Client: The target is the fructose-specific PTS EIIA component of Bacillus subtilis: MISVIISGHGDFPIALKESSGMIFGEENNLIAVPFFKGEGIQTLQEKYHQALKDIPEEHEVLFLVDIFGGTPYNAAASFIAEDQRMDMAAGVNLPILLEVLSLREHLALKDLLNNLKAMSQQSFQVCSEHLEKVKTANQDTREDEL

The starting antibody Fv is: VH: QVQLQESGPGLVKPSETLSLTCTVSGFSFTGYAYHWVRQAPGKGLEWLGVIYADELTEYNTPFTSRLTISVDTSKNQFSLKLSSVTAADTAVYYCAREEFQGLDHWGQGTLVTVSS VL: EIVLTQSPDFQSVTPKEKVTITCRASQSVSNSLHWYQQKPDQSPKLLIKHASTLQSGIPSRFSGSGSGTDFTLTINSLEAEDAATYYCQQQYDAPFTFGQGTKLEIK

Predicted starting complex, target first:
């Protein structure tokens, strides 16, 4: 079982957790840890430490953070470096969080992260590019023969 | 190849502001943490501060009132400003990159002398 | 802040001998401890990160061990080019302090 810590700037982690509840329902082992203006990296590390106390030792832990290399990312670095049960992904959005919630009971953390890397390419889409692909596919599959 | 290069005046008068720039090349600038470290002549390494990819900073305690680290991502640069300098601020100043802890790439260092 | 104390401050060593440098933290830094080598008139170079992970391009004669408060850098067969000052640094908690350094010289 994988417990999830969502972190990021301001109310982002709280709002993302609430949004996931609308679609997936309320989930245990899903903890929002916000990083607010005026806080430093040490304050956030203390929040992570407190969140980890509520997580069973047998669980793997996935940090989902908003910005690669940002303060929430760097605050988690020592925890990740210390413990092979833990890992982190940056650039979380609602589709990615929903995928985590769907798969975490069935996959080990390493396999889950490999799935997320594949999906992340599809969680960002440009409407006009998608419409062009559909138009081109329909033209290319046109049959000229009788 | 990752490269970092410090630039700025080598001589600064007491009470003025020391200003340095580090130019980064050989990789995508964003997503890393960038540090300033100094070394007074004949002394050890002293960590000054870091700027993260969200542009938030942490400074070493003695410098919190005098030090500003900033970034200009359009130029692949980050900068140091240290105000109200004294002779005690004479040192070689290094910029460095961090990828998931550890300062894995360093500039060549630039000597800044604070003298009347 | 976390103070790192290295031992010894200075050591004169014979080539091909095993060298051990220690770093003691004033409180636990888990494995968030890194080792750097600085040769005269050069920039520091990262040797080992997270206590024991040897960095790419660093000779296998270098190794690191430890966790918590007590850490060791080992050079298993000293070469002349290893004459340098060695620093530990913790990145467990800001400020990310360095040890005072250990200078190795060749006899």
């Amino acid at each position: 079982m994988i417990s999830v810590i969502i972190s990021g700037h301001g109310d982002f982690p709280i709002a993302l957790k609430e949004s996931s509840g609308m679609i997936f329902g309320e989930e245990n082992n899903l903890i929002a840890v916000p990083f607010f203006k005026g806080e430093g990296i040490q304050t956030l590390q203390e929040k992570y430490h407190q969140a980890l106390k509520d997580i069973p030792e047998e669980h793997e832990v996935l940090f989902l953070v908003d910005i690669f290399g940002g303060t929430p990312y760097n605050a988690a670095a020592s925890f990740i470096a210390e413990d092979q049960r833990m890992d982190m992904a940056a650039g979380v959005n609602l589709p990615i969080l929903l995928e985590v919630l769907s798969l975490r009971e069935h996959l080990a953390l390493k396999d889950l992260l490999n799935n997320l890397k594949a999906m992340s390419q599809q969680s960002f889409q440009v409407c006009s590019e998608h419409l062009e692909k559909v138009k081109t596919a329909n033209q290319d599959t046109r049959e000229d023969e009788l | 190849q990752v490269q970092l290069q410090e630039s700025g005046p080598g001589l600064v008068k007491p009470s003025e502001t020391l200003s340095l720039t580090c130019t980064v090349s050989g990789f995508s600038f964003t997503g890393y943490a960038y540090h300033w470290v100094r070394q007074a002549p004949g002394k050890g390494l002293e960590w000054l501060g870091v700027i993260y990819a969200d542009e938030l900073t942490e400074y070493n305690t003695p410098f919190t009132s005098r030090l500003t680290i900033s970034v200009d991502t359009s130029k692949n640069q980050f900068s140091l400003k240290l105000s109200s300098v004294t002779a005690a601020d004479t040192a070689v100043y290094y910029c460095a990159r961090e990828e998931f802890q550890g300062l894995d790439h360093w500039g060549q260092g630039t000597l800044v002398t604070v003298s009347s | 802040e976390i103070v790192l104390t290295q031992s010894p401050d200075f050591q004169s060593v014979t080539p091909k001998e095993k060298v051990t440098i220690t770093c003691r933290a004033s409180q636990s830094v888990s494995n968030s401890l890194h080792w750097y080598q600085q040769k005269p008139d050069q920039s520091p170079k990262l040797l080992i990160k997270h206590a024991s992970t040897l960095q790419s391009g660093i000779p296998s004669r270098f190794s690191g061990s430890g966790s918590g408060t007590d850490f060791t850098l080992t050079i298993n067969s000293l070469e002349a080019e290893d004459a340098a000052t060695y620093y530990c640094q913790q990145q467990y908690d800001a400020p990310f302090t360095f040890g005072q350094g250990t200078k190795l010289e060749i006899k």

Consultant: All structures and binding effects here are a model's predictions, not experimental measurements.

Client: Numbering each chain sequentially, with H: for heavy, L: for light and no prefix for the target, the first candidate is H:D54L. What happens?

Consultant: H:Asp54 hydrogen-bonds to His9 and to the side chain and backbone of Thr71, and rests against Gly70. With leucine, predicted binding is far weaker, and the model cannot place the antibody reliably. Leucine is similar in size but its side chain forms no hydrogen bonds, which probably explains the loss. The starting design remains the baseline.

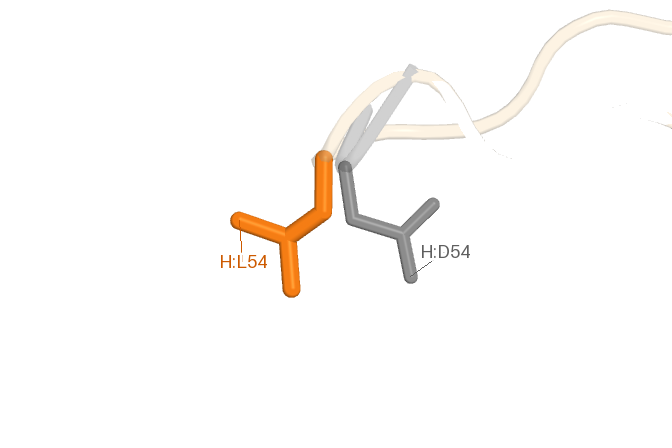
H:D54L is shown with the old binder overlaid on the new pose, old side chain gray and new orange, with no target residue (otherwise blue) near enough to draw. Dashes in these pictures mark polar contacts in a single prediction; some don't hold up in repeat predictions, and the text doesn't count them.

Client: What about H:G31Y, H:E98Q and L:A94R together?

Consultant: H:Gly31 grazes Phe68 and Gly69, H:Glu98 grazes Asn74, and L:Ala94 has no consistent partner. Predicted binding is about the same, so the baseline stays. H:Tyr31 lies against Phe68, H:Gln98 hydrogen-bonds to Asn74, and L:Arg94 meets Ile41. Losses elsewhere may cancel these gains, including the hydrogen bonds from H:Glu58 to the Ile41 backbone and from L:Ser30 to Glu82.

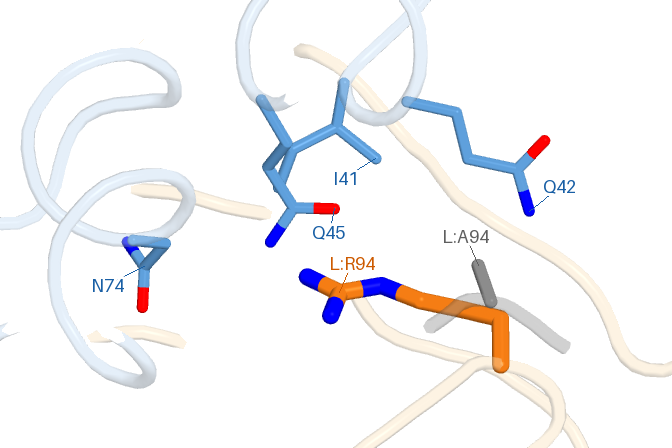
L:A94R is shown with Ile41, Gln42, Gln45 and Asn74.

Client: And L:H50R with L:D93Q?

Consultant: L:His50 sits against Ala81, and L:Asp93 hydrogen-bonds to Gln42. The pair is expected to make little difference and is dropped. L:Arg50 still meets Ala81, while L:Gln93 touches Gln42 without the hydrogen bond. Both keep their partners, which may be why so little changes.

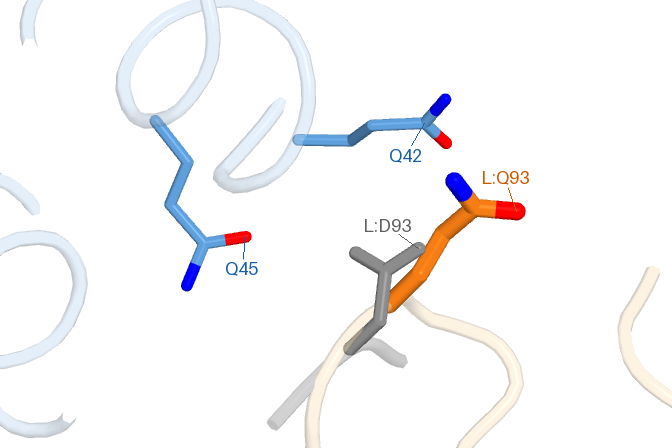
L:D93Q appears with Gln42 and Gln45.

Client: What does H:Y52N do alone?

Consultant: H:Tyr52, in CDR-H2, lies against Ile41 and Asn74. This candidate is far less likely to bind, by the model, and is set aside. No dependable pose emerges. Asparagine is probably too small and polar to replace a ring that spans those two helical residues.

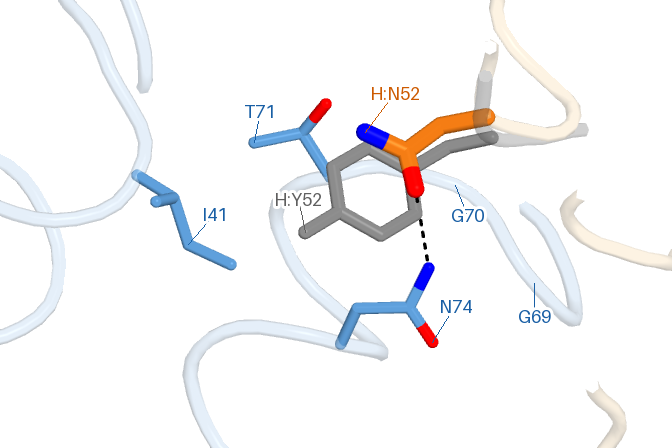
H:Y52N is shown with Ile41, Gly69, Gly70, Thr71 and Asn74.

Client: How about H:L56Q, L:N31R and L:Y92F?

Consultant: H:Leu56 contacts Phe35, L:Asn31 hydrogen-bonds to the Ala81 backbone, and L:Tyr92 brushes Gln45 and Ser78. Together the edits are predicted to strengthen binding slightly, and all three enter the baseline. H:Gln56 keeps the Phe35 contact, while L:Arg31 only skims Glu82 and L:Phe92 skims Gln45. These contacts do not explain the gain.

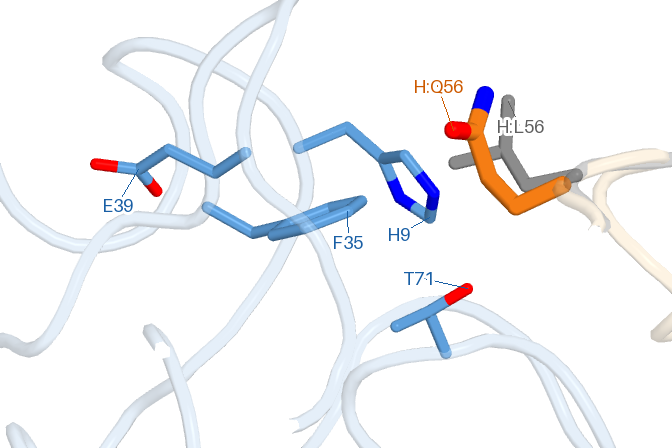
H:L56Q appears with His9, Phe35, Glu39 and Thr71.

Client: What comes of H:Y52L, H:A53S and H:E58L?

Consultant: All lie in CDR-H2. H:Tyr52 spans Ile41 and Asn74, H:Ala53 shares a backbone-to-backbone hydrogen bond with Gly69, and H:Glu58 touches Ile41 and bonds to its backbone. The combination is expected to hurt, so it is not kept. The pose shifts, and H:Ser53 adds hydrogen bonds to the backbone of Phe68, Gly69 and Gly70. However, H:Leu52 retains only Asn74, and H:Leu58 hardly reaches Ile41. The looser hold on Ile41 may outweigh the new bonds, though no single edit can be blamed.

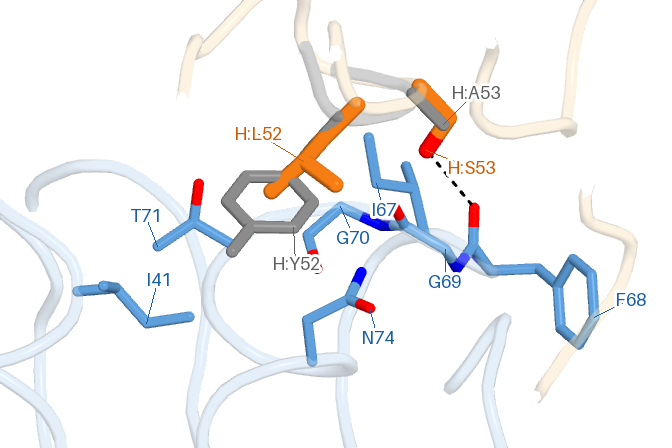
H:A53S and H:Y52L are shown with Ile41, Ile67 through Thr71, and Asn74.

Client: And L:S30L with L:D93N?

Consultant: In this baseline, L:Ser30 hydrogen-bonds to Glu82, while L:Asp93 only brushes Gln42 and Gln45. Predicted binding is far stronger, and both edits are carried forward. L:Leu30, in CDR-L1, lies against Ser78 and Glu82, whereas L:Asn93 keeps the same faint contacts. H:Phe100 also gains Tyr73, and H:Gln101 and L:Ser32 both hydrogen-bond to Ser78. Leucine's nonpolar bulk may seat the antibody better along this helix, although removing the L:Asp93 charge could also contribute.

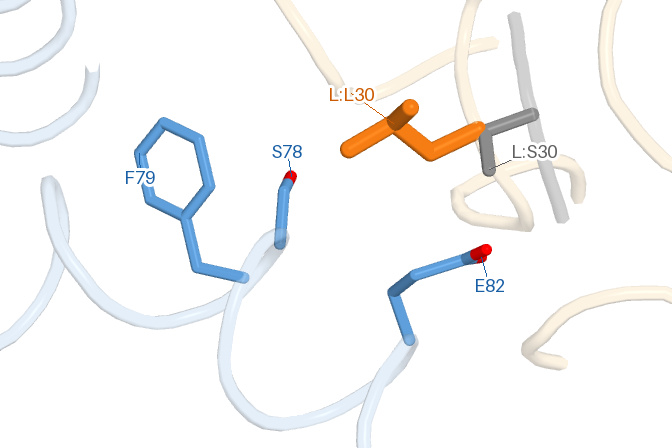
L:S30L appears with Ser78, Phe79 and Glu82.

Client: What about L:R31S and L:F92Y?

Consultant: L:Arg31 now touches Glu82 and bonds to it through its own backbone. L:Phe92 makes a backbone hydrogen bond to Gln45 and rests on Ser78. The candidate is about as likely to bind, by the model, so the baseline stands. Both backbone bonds survive, L:Ser31 adds a side-chain bond to Glu82, and L:Tyr92 still meets Ser78. Bonding through the backbone may make these positions tolerant.

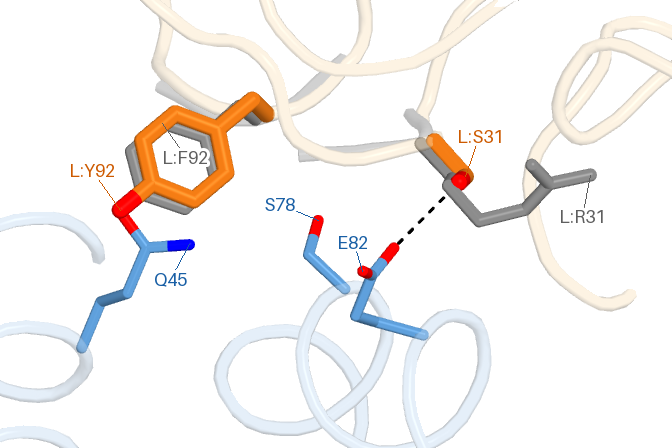
L:F92Y and L:R31S are shown with Gln45, Ser78 and Glu82.

Client: Suppose L:F92Y comes with H:Q56I instead?

Consultant: H:Gln56 contacts Phe35 and Thr71, and L:Phe92 has the same partners as before. Predicted binding is essentially unchanged, and neither edit is adopted. L:Tyr92 reproduces the phenylalanine's contacts, while H:Ile56 only grazes Phe35 and Thr71, suggesting that close packing from that position matters little.

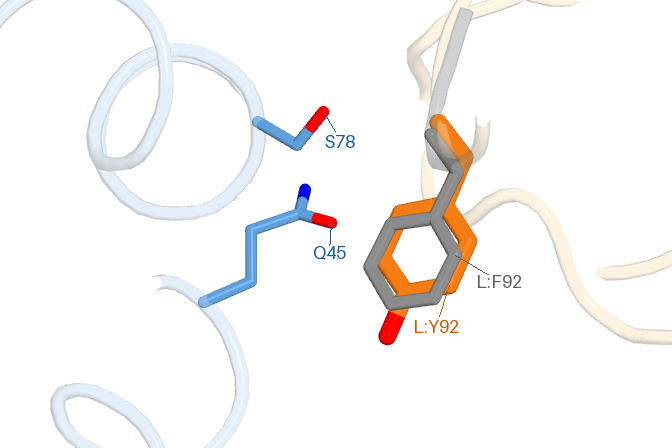
L:F92Y appears with Gln45 and Ser78.

Client: What does H:E98D do?

Consultant: H:Glu98, in CDR-H3, only just reaches Asn74. Shortening it is expected to help slightly, and the edit joins the baseline. H:Asp98 has no consistent target contact, so the interface offers no direct explanation. The same charge on a shorter side chain may simply fit the loop better.

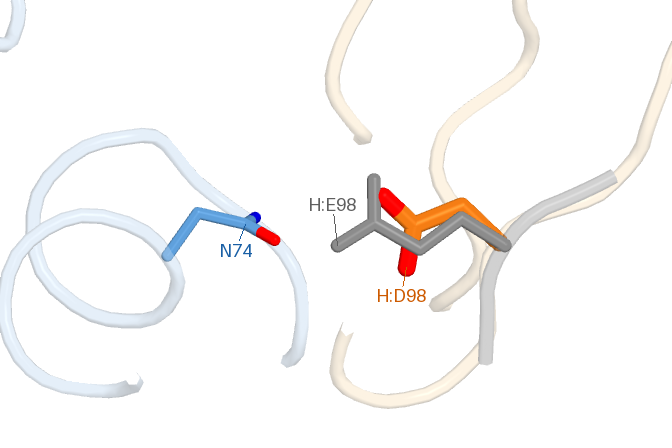
H:E98D is shown with Asn74.

Client: And H:A33N?

Consultant: H:Ala33, in CDR-H1, lightly touches Asn74. The edit is predicted to weaken binding, so alanine stays. H:Asn33 does hydrogen-bond to Asn74, but fitting in a larger polar group and stripping away its water may cost more than the bond returns.

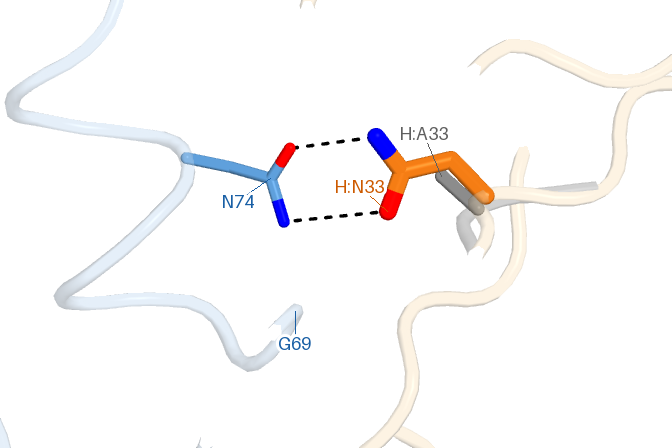
H:A33N appears with Gly69 and Asn74.

Client: How do H:G31Y, H:Y52L and H:Q56E fare?

Consultant: H:Gly31 skims Phe68 and Gly69, H:Tyr52 covers Ile41 and Asn74, and H:Gln56 meets Phe35. By the model, this candidate is less likely to bind, and the baseline holds. H:Tyr31 contacts Phe68, H:Leu52 touches Ile41, Thr71 and Asn74, and H:Glu56 keeps Phe35. L:Arg31 gains a salt bridge to Glu82, while H:Glu58 loses its packing against Ile41. Losing the aromatic ring is a plausible cause, since every candidate replacing H:Tyr52 fares worse, but the other edits may share responsibility.

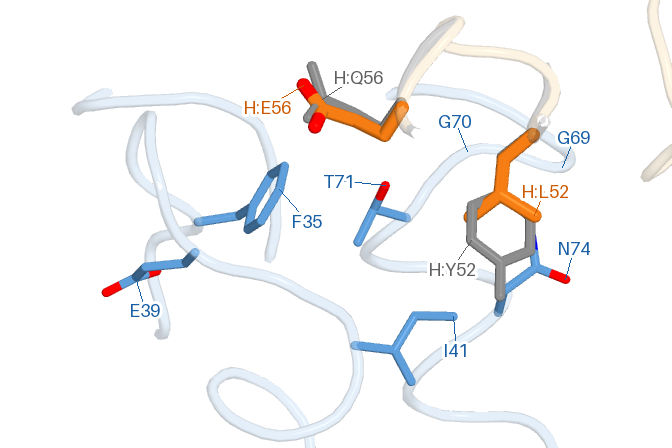
H:Y52L and H:Q56E are shown with target residues including Phe35, Ile41, Thr71 and Asn74.

Client: What about H:A33H, H:D54S and L:R31N?

Consultant: H:Ala33 grazes Asn74, H:Asp54 bonds to His9 and Thr71, and L:Arg31 rests against Glu82. Predicted binding is far weaker, and the edits are discarded. The pose is too uncertain to read contacts from. Serine may be unable to replace the aspartate's hydrogen-bond network, and the histidine could add crowding.

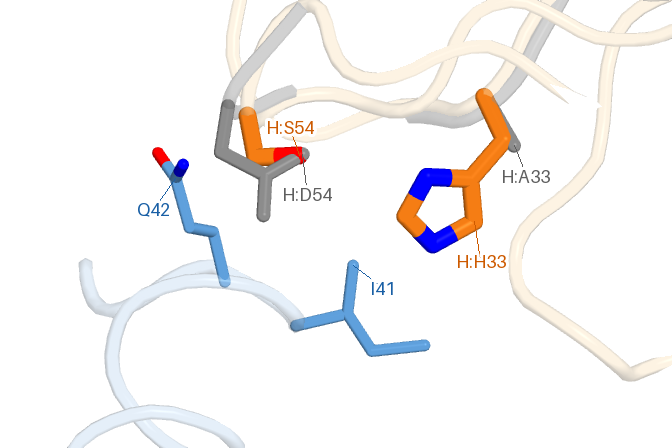
H:D54S and H:A33H appear with Ile41 and Gln42, with the old binder overlaid on the new pose.

Client: And H:G31L alone?

Consultant: H:Gly31 makes only glancing contact with Phe68 and Gly69. Leucine is expected to hurt and is not kept, even though it settles against Phe68. Glycine's small size or backbone freedom may suit this loop. Tyrosine also reaches Phe68 without an overall gain, though accompanying edits obscure its own effect.

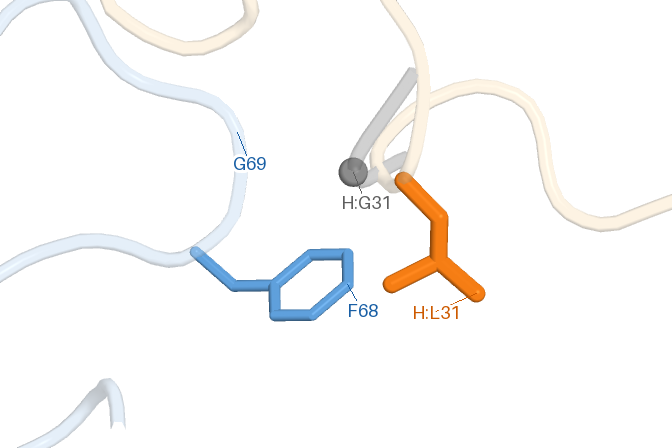
H:G31L is shown with Phe68 and Gly69.

Client: Which design comes out best overall?

Consultant: The one carrying H:L56Q, H:E98D, L:S30L, L:N31R, L:Y92F and L:D93N. Its predicted binding is far stronger than the starting design's, and its interface is modelled with confidence. Its sequence is: VH: QVQLQESGPGLVKPSETLSLTCTVSGFSFTGYAYHWVRQAPGKGLEWLGVIYADEQTEYNTPFTSRLTISVDTSKNQFSLKLSSVTAADTAVYYCARDEFQGLDHWGQGTLVTVSS VL: EIVLTQSPDFQSVTPKEKVTITCRASQSVLRSLHWYQQKPDQSPKLLIKHASTLQSGIPSRFSGSGSGTDFTLTINSLEAEDAATYYCQQQFNAPFTFGQGTKLEIK

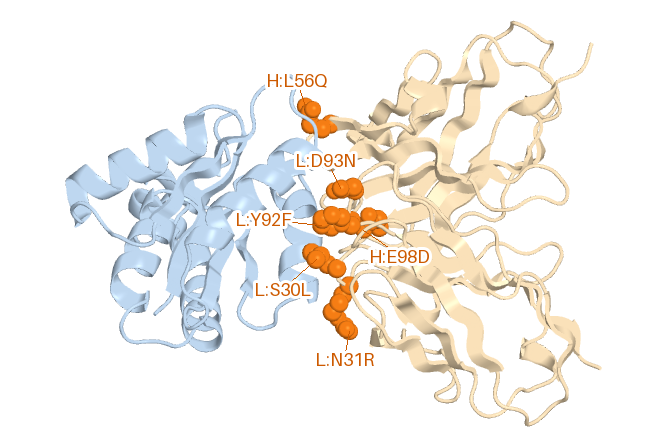
The whole final complex is shown with the target pale blue, the binder pale orange, and side chains that differ from the start as orange spheres.

Client: So what does this target want from a binder?

Consultant: The predictions favor a preserved CDR-H2, with aspartate at H:54 for His9 and Thr71, and tyrosine's ring at H:52 across Ile41 and Asn74. Beside them, H:Ala53 and H:Glu58 bond to the backbones of Gly69 and Ile41, respectively.

Along the helical surface from Tyr73 to Glu82, they favor nonpolar packing from H:Phe100 and L:Leu30, with polar H:Gln101 and L:Ser32 bonding to Ser78. The largest predicted gain comes from L:Leu30 together with neutral L:Asn93, which sits by Gln42. Positions H:56, L:31 and L:92 appear more forgiving.

The predictions argue against replacing H:Asp54 or H:Tyr52, and against enlarging H:Gly31 or H:Ala33, where even a new contact or hydrogen bond can accompany weaker predicted binding.